Scientist: An arginine on a strand of the target meets two binder aspartates at once. That target is the ABC transporter domain of the ribose import ATP-binding protein RbsA from Rhodococcus jostii.

Its sequence is: LEVRDVTKSFGNVAAVQGVSFPLYGGEAHALVGENGAGKSTIVKMLAGVHGPDTGSLLVGGEEVSLGSPSDAKARGIAVIYQEPTLFPDLTIAENIFIGTQPRARLGMIDRSAMNTAARALFDRLGVPMDPDRLASGLSIADQQLVEIAKALSTDANVIVMDEPTAALSGNEVERLFKVARSLCASGSAVMFISHRFEEIFALCQRVTVMRDGRHISTSELAGLTVDDLVRSMVGRD

The starting 77-residue minibinder is: SSEAERLEEAIEVEINRPKGRELEELVEEMKRATTPEEKGDVLDRGSLVYENIPPGANEVQASARKQITFMVKAVRQ

Predicted complex (target, then binder):
Amino acid sequence: LEVRDVTKSFGNVAAVQGVSFPLYGGEAHALVGENGAGKSTIVKMLAGVHGPDTGSLLVGGEEVSLGSPSDAKARGIAVIYQEPTLFPDLTIAENIFIGTQPRARLGMIDRSAMNTAARALFDRLGVPMDPDRLASGLSIADQQLVEIAKALSTDANVIVMDEPTAALSGNEVERLFKVARSLCASGSAVMFISHRFEEIFALCQRVTVMRDGRHISTSELAGLTVDDLVRSMVGRD
Amino acid sequence: SSEAERLEEAIEVEINRPKGRELEELVEEMKRATTPEEKGDVLDRGSLVYENIPPGANEVQASARKQITFMVKAVRQ
């Protein structure tokens, strides 16, 4: 996946003013910047919520137009937002497979197949979940794992995680990171948006810095310090 | 900026209002459906519409979530 010279304005406000970076399969790539730097607009472009005004998105070297969230999903892109959007009155399996529910004979929804497929997804992620329980009462961390399982159920291979650790305990962060590393090991590209530098250095291999809607840098984290990133984000001097 | 975010949210709500109306119509179709296959087909169509309503679509998204919940519960029966 590649973001190439994209721009986006809302009215007279330039939210993104020429941003380029690659996302490589098999690694985690951090996107950093102060609030208002344009990060959420980039995430929404990848999610198919907004198209760029100019510039291109490329998948496998081919230009794509993501005119809808369905288009992004069809291209293997999934976004895990900071606040999960699960349906509390539906089971975990129902949440995972809504829109892609397996069918039995005569077109009936096959609930047994749905629960079996959900168990297989959680086995792949290495997390225990009862797919038949209601989503109501799940921790934010568990809800995010369900969102990741949903992404895998539709063969997503670009996983964007937007501030996923903001409300998580240290143990929950470690569990999420194990899952993220497993996704990378399987060849997926992971994009990680966070303001917590310890997490970025713990999980990611590459970082893109944005400031005031502009691309500042893209580099490998090896050889960078937290001070290097802070200076790039702020732009003092 | 926060100004860009406010404009973006307003645009998202307005663009997505027709999808909210489409889901209302699908709820009425679900009420008329009499076979499990018919109910499953209505849910599939509703789920696709919901898929294209982003989280930032505020009241449209909130209403759509209730409508999808109704459809799933109807299929369970």
């Amino acid at each position: 996946l590649e973001v190439r010279d994209v721009t986006k304005s809302f009215g007279n406000v330039a939210a993104v003013q020429g941003v380029s970076f690659p996302l490589y399969g098999g690694e985690a790539h951090a996107l950093v910047g102060e609030n208002g730097a344009g990060k959420s607009t980039i995430v929404k472009m990848l999610a198919g919520v907004h198209g760029p005004d100019t510039g291109s998105l490329l998948v496998g070297g081919e230009e794509v137009s993501l005119g809808s969230p369905s288009d992004a999903k069809a291209r293997g892109i999934a976004v895990i937002y900071q606040e999960p959007t699960l349906f509390p009155d539906l089971t975990i399996a129902e949440n995972i497979f809504i829109g892609t529910q397996p069918r039995a004979r005569l077109g009936m929804i096959d609930r047994s197949a749905m629960n079996t497929a959900a168990r297989a997804l959680f086995d792949r992620l290495g997390v225990p979940m009862d797919p038949d329980r209601l989503a109501s009462g799940l921790s934010i961390a568990d809800q995010q794992l369900v969102e990741i399982a949903k992404a895998l159920s539709t063969d997503a291979n670009v996983i964007v995680m937007d501030e996923p650790t903001a409300a998580l305990s240290g143990n929950e962060v470690e569990r999420l990171f194990k899952v993220a590393r497993s996704l990378c090991a399987s060849g997926s590209a992971v994009m990680f948006i966070s303001h917590r530098f310890e997490e970025i250095f713990a999980l990611c291999q590459r970082v893109t810095v944005m400031r005031d809607g502009r691309h500042i840098s893209t580099s490998e984290l090896a050889g960078l310090t937290v001070d290097d990133l802070v200076r790039s984000m702020v732009g003092r001097d | 900026s926060s100004e860009a975010e406010r404009l973006e949210e307003a645009i998202e709500v307005e663009i997505n209002r027709p999808k909210g109306r489409e889901l209302e119509e699908l709820v009425e179709e679900m009420k008329r459906a009499t076979t499990p296959e018919e109910k499953g087909d209505v849910l599939d169509r509703g789920s696709l519409v919901y898929e294209n309503i982003p989280p930032g679509a505020n009241e449209v998204q909130a209403s759509a979530r209730k409508q999808i919940t109704f459809m799933v519960k109807a299929v369970r029966q």

Colleague: That is target Arg103, paired with binder Asp41 and Asp44. All structures and binding effects here come from computation, not laboratory measurement.

Scientist: What happens to binding when the first round changes glutamate 8 to methionine, in the binder's first helix?

Colleague: It likely goes up, making this the incumbent. Methionine gives up a salt bridge to target Lys44 and a hydrogen bond to His50, but still lies against both and Phe10. A flexible nonpolar chain may suit those rings better.

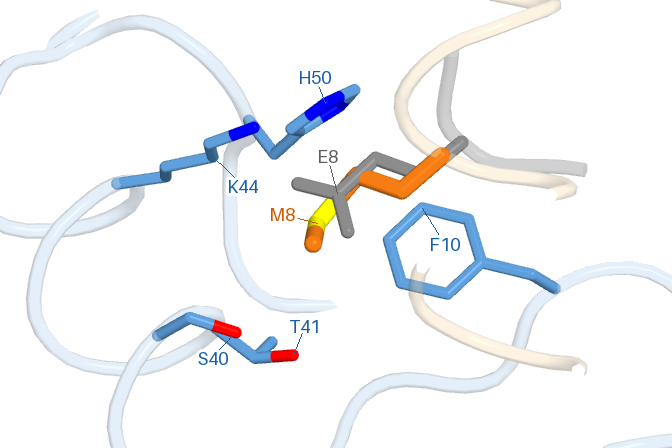
Glutamate 8 to methionine, with the old side chain gray, the new orange, and target residues including Phe10, Lys44 and His50 blue. Throughout, dashed lines are the polar contacts of just the one model drawn; the text counts only contacts that most of the models share.

Scientist: If the incumbent acquires valine 72 to isoleucine, in helix three, which way does binding move?

Colleague: Probably nowhere in the model, so valine stays. Isoleucine keeps target Leu90 and also reaches Ile98, without evident benefit.

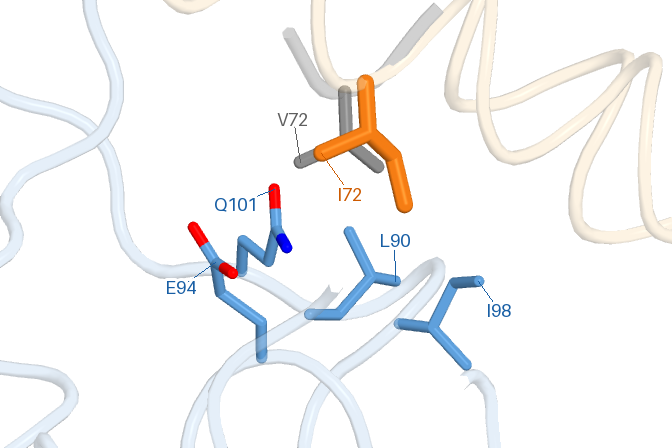
Valine 72 to isoleucine, near target Leu90 and Ile98.

Scientist: How would you categorise asparagine 52 to glutamate, in helix two?

Colleague: Affinity-reducing, by prediction. Hydrogen bonds to target Ser70 survive, but contact with Pro69 goes, suggesting the longer, charged chain fits less snugly.

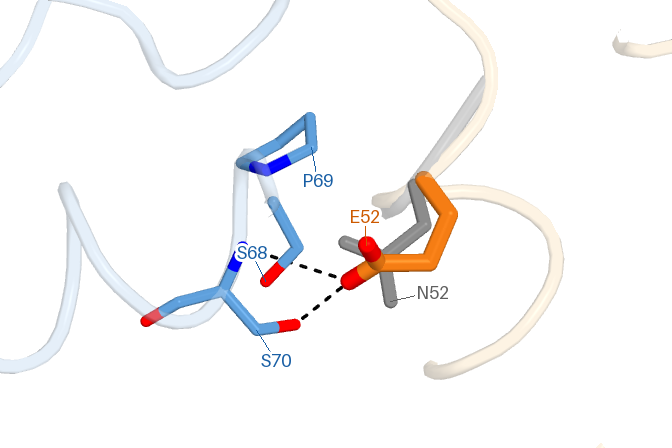
Asparagine 52 to glutamate, beside target Ser68, Pro69 and Ser70.

Scientist: Does the binder tolerate glutamate 12 to valine, glutamate 37 to serine and asparagine 52 to leucine together?

Colleague: No, predicted affinity falls. In helix one, valine loses Glu12's contacts with target Lys44, Val49 and His50. Leucine cannot reproduce the hydrogen bonds to target Ser70, while binder position 37 stays peripheral. Either loss could be responsible.

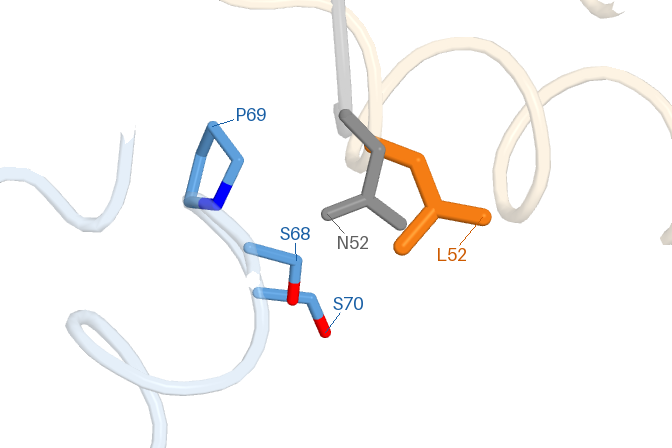
Asparagine 52 to leucine, beside target Ser68, Pro69 and Ser70.

Scientist: Would you expect glutamate 5 to arginine, leucine 7 to asparagine and leucine 43 to valine to loosen or tighten the hold?

Colleague: The modelled hold loosens. Helix one loses Glu5's hydrogen bond to target Ser40 and Leu7's packing against target Phe10. In helix two, position 43 loses only glancing contacts.

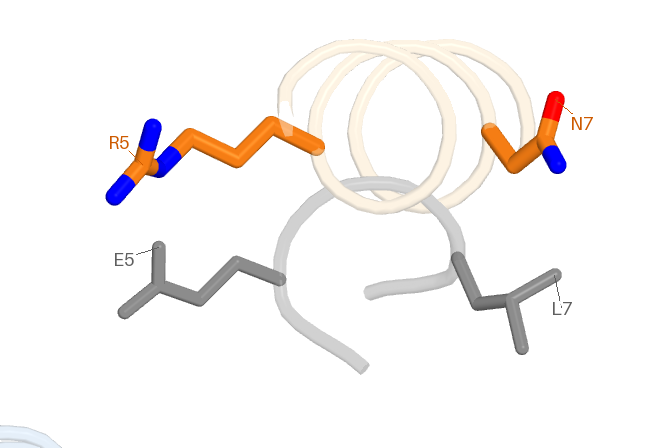
Leucine 7 to asparagine and glutamate 5 to arginine, with the old binder superimposed on the new pose.

Scientist: What happens with glutamate 37 to valine, asparagine 52 to methionine and arginine 76 to tryptophan?

Colleague: Predicted binding drops sharply. The variant cannot be placed reliably, so its contacts are unknown. The mutations remove the groups that bond to target Ser70 from position 52 and to target Glu94 from position 76 in helix three.

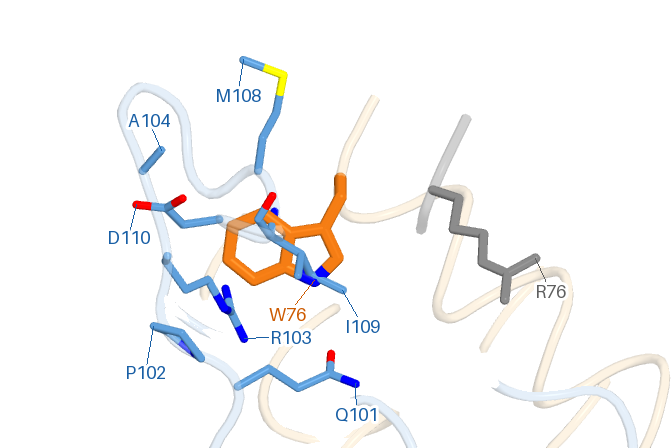
Arginine 76 to tryptophan, overlaid on the earlier design's pose near target Arg103, Met108 and Ile109.

Scientist: Suppose the incumbent takes leucine 7 to isoleucine, glutamate 51 to tryptophan and arginine 76 to valine. Where does binding go?

Colleague: Far downward, the model predicts, again without a trustworthy arrangement. Glu51, in helix two, normally bonds to target Ser70 and Lys73. Tryptophan cannot supply its charge, though the other mutations may contribute.

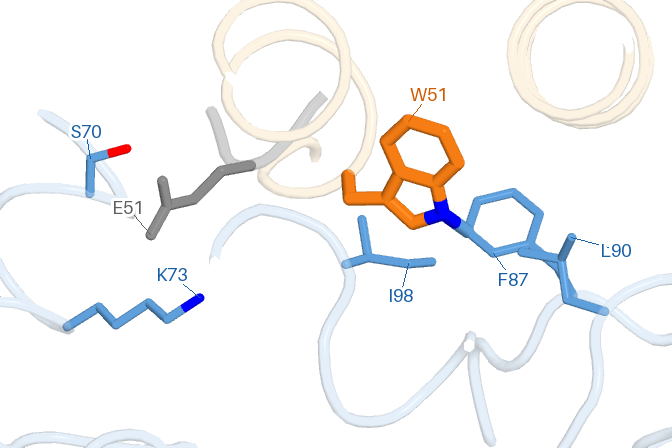
Glutamate 51 to tryptophan, near target Ser70, Lys73 and Phe87.

Scientist: Which category fits proline 36 to serine with arginine 76 to asparagine?

Colleague: Affinity-neutral, as computed, so neither is kept. In helix two, serine touches target Met108 as proline does. Asparagine trades the salt bridge with target Glu94 for a bond to Ile109's backbone and removes a like charge near target Arg111. Those effects may cancel.

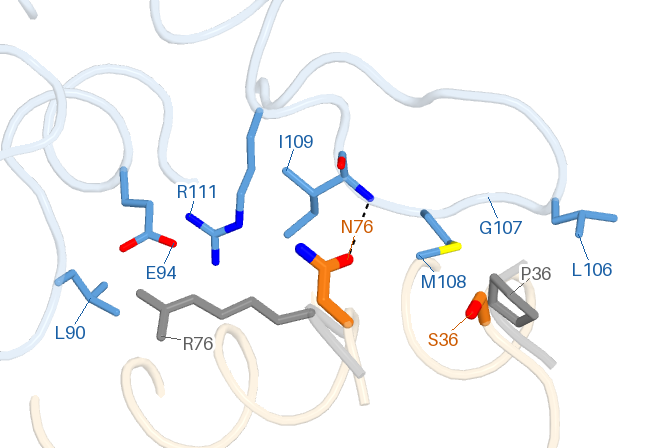
Arginine 76 to asparagine and proline 36 to serine, with target Glu94, Met108, Ile109 and Arg111.

Scientist: Is glutamate 12 to leucine tolerated alongside tyrosine 50 to valine?

Colleague: No, modelled affinity declines. Leucine retains only target Val49, losing the polar bonds. In helix two, valine just grazes target Phe87, which the tyrosine rests against.

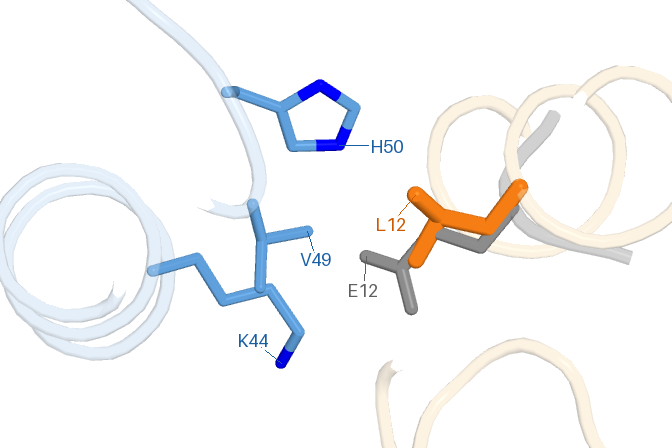
Glutamate 12 to leucine, near target Lys44, Val49 and His50.

Scientist: Would tyrosine 50 to alanine alone change the hold?

Colleague: Yes, the predicted hold loosens greatly. Alanine no longer reaches target Phe87. This round isolates the position, and suggests that Phe87 needs a large partner such as another ring.

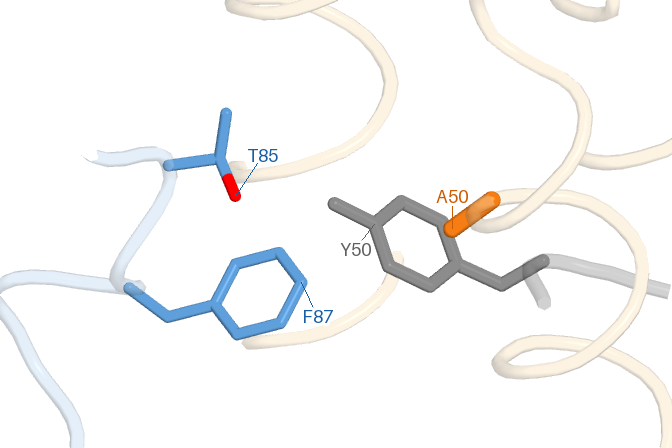
Tyrosine 50 to alanine, beside target Thr85 and Phe87.

Scientist: What becomes of binding with serine 1 to asparagine, asparagine 52 to serine and proline 55 to valine?

Colleague: It is expected to fall steeply. Ser52 misses the hydrogen bonds to target Ser70, perhaps being too short. The binder's tip loses faint contacts, while loop position 55 still meets target Tyr81. No single cause is isolated.

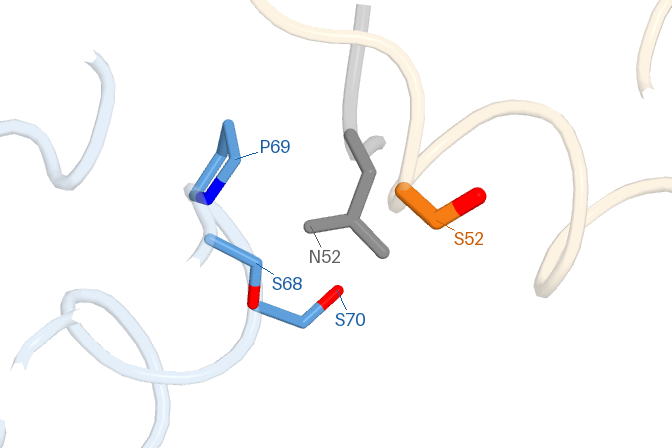
Asparagine 52 to serine, beside target Ser68, Pro69 and Ser70.

Scientist: If the incumbent acquires alanine 4 to valine and asparagine 58 to lysine, which way does binding move?

Colleague: Upward in the prediction, and both join Met8 in the incumbent. In helix one, alanine touches only target Val13, whereas valine adds Phe10 and Ala15. Position 58, in helix three, makes no lasting contact either way. Fuller hydrophobic packing is a plausible reason, but the mutations are not separated.

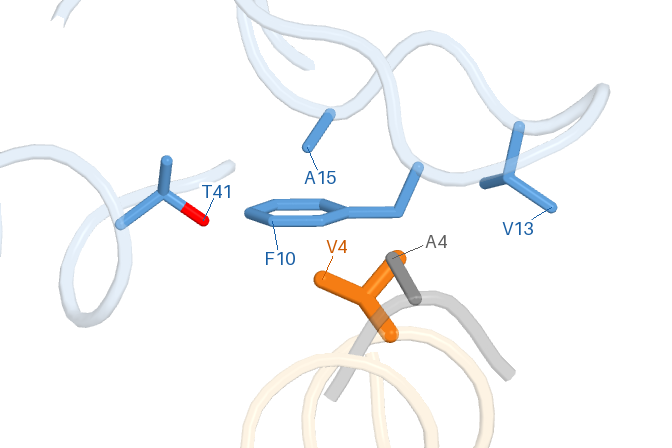
Alanine 4 to valine, near target Phe10, Val13 and Ala15.

Scientist: How would you classify proline 55 to phenylalanine with glutamine 61 to leucine?

Colleague: As affinity-reducing, in the model. Phenylalanine keeps target Tyr81 and Thr85, and helix three loses only a light touch on Thr85. Those contacts explain little, although some helix-one packing also disappears.

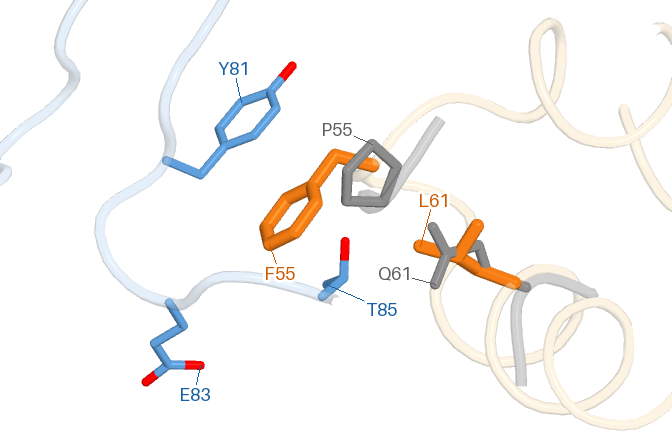
Proline 55 to phenylalanine and glutamine 61 to leucine, near target Tyr81, Glu83 and Thr85.

Scientist: Are glutamate 12 to aspartate, serine 47 to asparagine and proline 54 to asparagine tolerated?

Colleague: No, computed affinity drops. Aspartate loses the salt bridge to target Lys44. In helix two, Asn47 leaves target Ile98 and touches Gly99 without serine's hydrogen bond. Loop position 54 keeps target Val49.

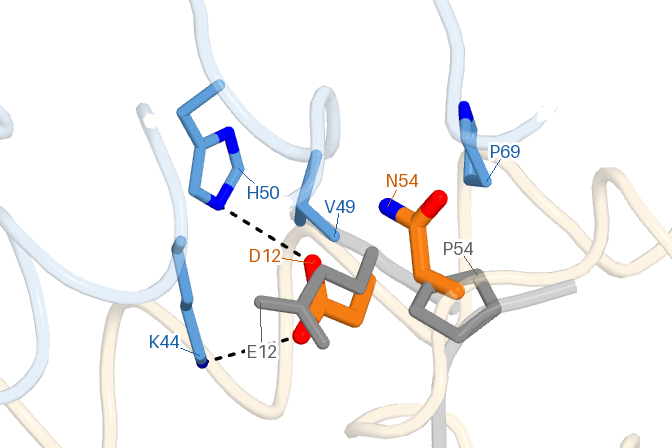
Glutamate 12 to aspartate and proline 54 to asparagine, with target Lys44, Val49, His50 and Pro69.

Scientist: Would you expect a looser or tighter hold from glutamate 12 to tyrosine with proline 36 to alanine?

Colleague: Looser, by prediction. Tyrosine bonds to target His50 but abandons Lys44 and Val49, and binder Val4 loses its packing. Alanine still meets target Met108.

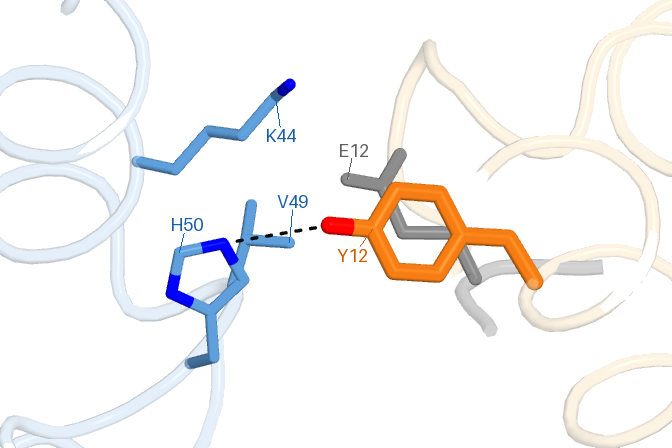
Glutamate 12 to tyrosine, near target Lys44, Val49 and His50.

Scientist: What happens with glutamate 12 to aspartate by itself?

Colleague: Predicted binding goes down. The charge and the hydrogen bond to target His50 remain, yet the bridge to Lys44 and the packing go. Aspartate is one carbon shorter, so reach appears to matter as well as charge.

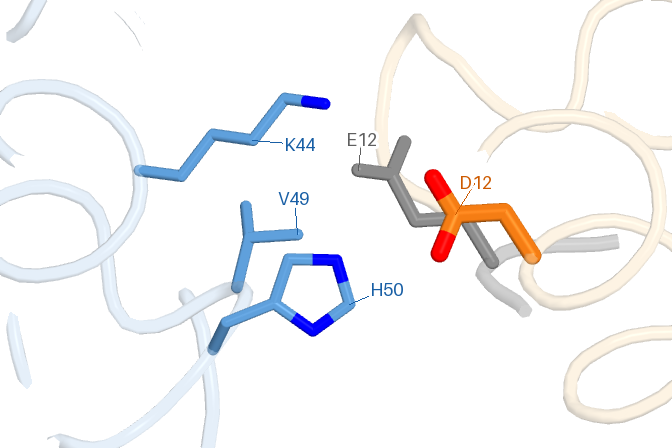
Glutamate 12 to aspartate, near target Lys44, Val49 and His50.

Scientist: Suppose the incumbent takes glutamate 9 to glutamine, asparagine 16 to glycine and lysine 73 to leucine. Where does binding move?

Colleague: Upward, as modelled, and all three are kept. Position 9 in helix one stops brushing target Lys44, position 16 stays uninvolved, and position 73 in helix three loses its salt bridge to target Asp89. The contacts do not explain the gain.

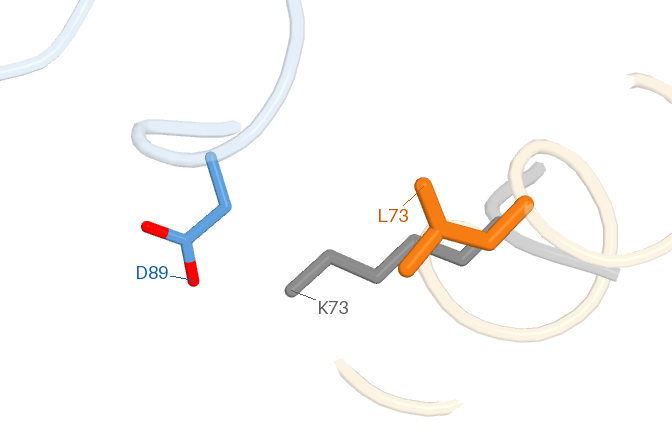
Binder lysine 73 to leucine, beside target Asp89.

Scientist: Which design is best overall?

Colleague: The one carrying Val4, Met8, Gln9, Gly16, Lys58 and Leu73. It is predicted to bind far better than the start, with a confidently modelled interface.

Its sequence is: SSEVERLMQAIEVEIGRPKGRELEELVEEMKRATTPEEKGDVLDRGSLVYENIPPGAKEVQASARKQITFMVLAVRQ

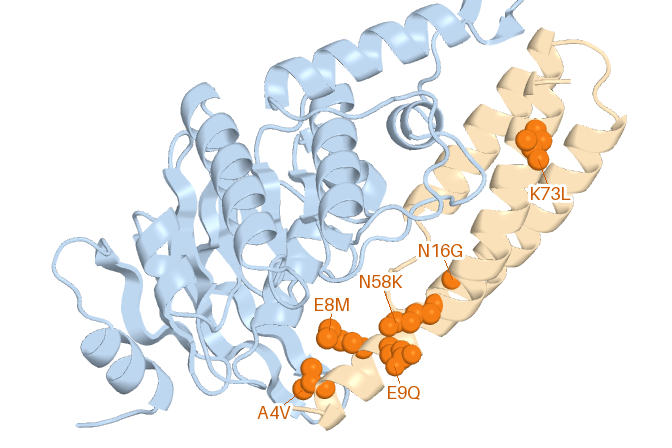
The final complex, with the target pale blue, the binder pale orange and side chains differing from the start as orange spheres.

Scientist: So what does this target want from a binder?

Colleague: The predictions favor nonpolar side chains at binder positions 4, 7, 8 and 11 around target Phe10, with a full-length glutamate at 12 reaching target Lys44 and His50. In helix two they favor Tyr50's large ring against target Phe87, and Asn52's compact amide at target Pro69 and Ser70.

The best model also pairs binder Glu51 with target Lys73 and binder Asp41 and Asp44 with target Arg103, while binder Ile68 and Val72 cover a hydrophobic patch around target Ile98. No round isolates the value of those contacts.

The predictions argue against shrinking Tyr50, shortening or neutralising Glu12, and replacing Asn52. They do not favor keeping every salt bridge, since the best design does without those at binder positions 8 and 73.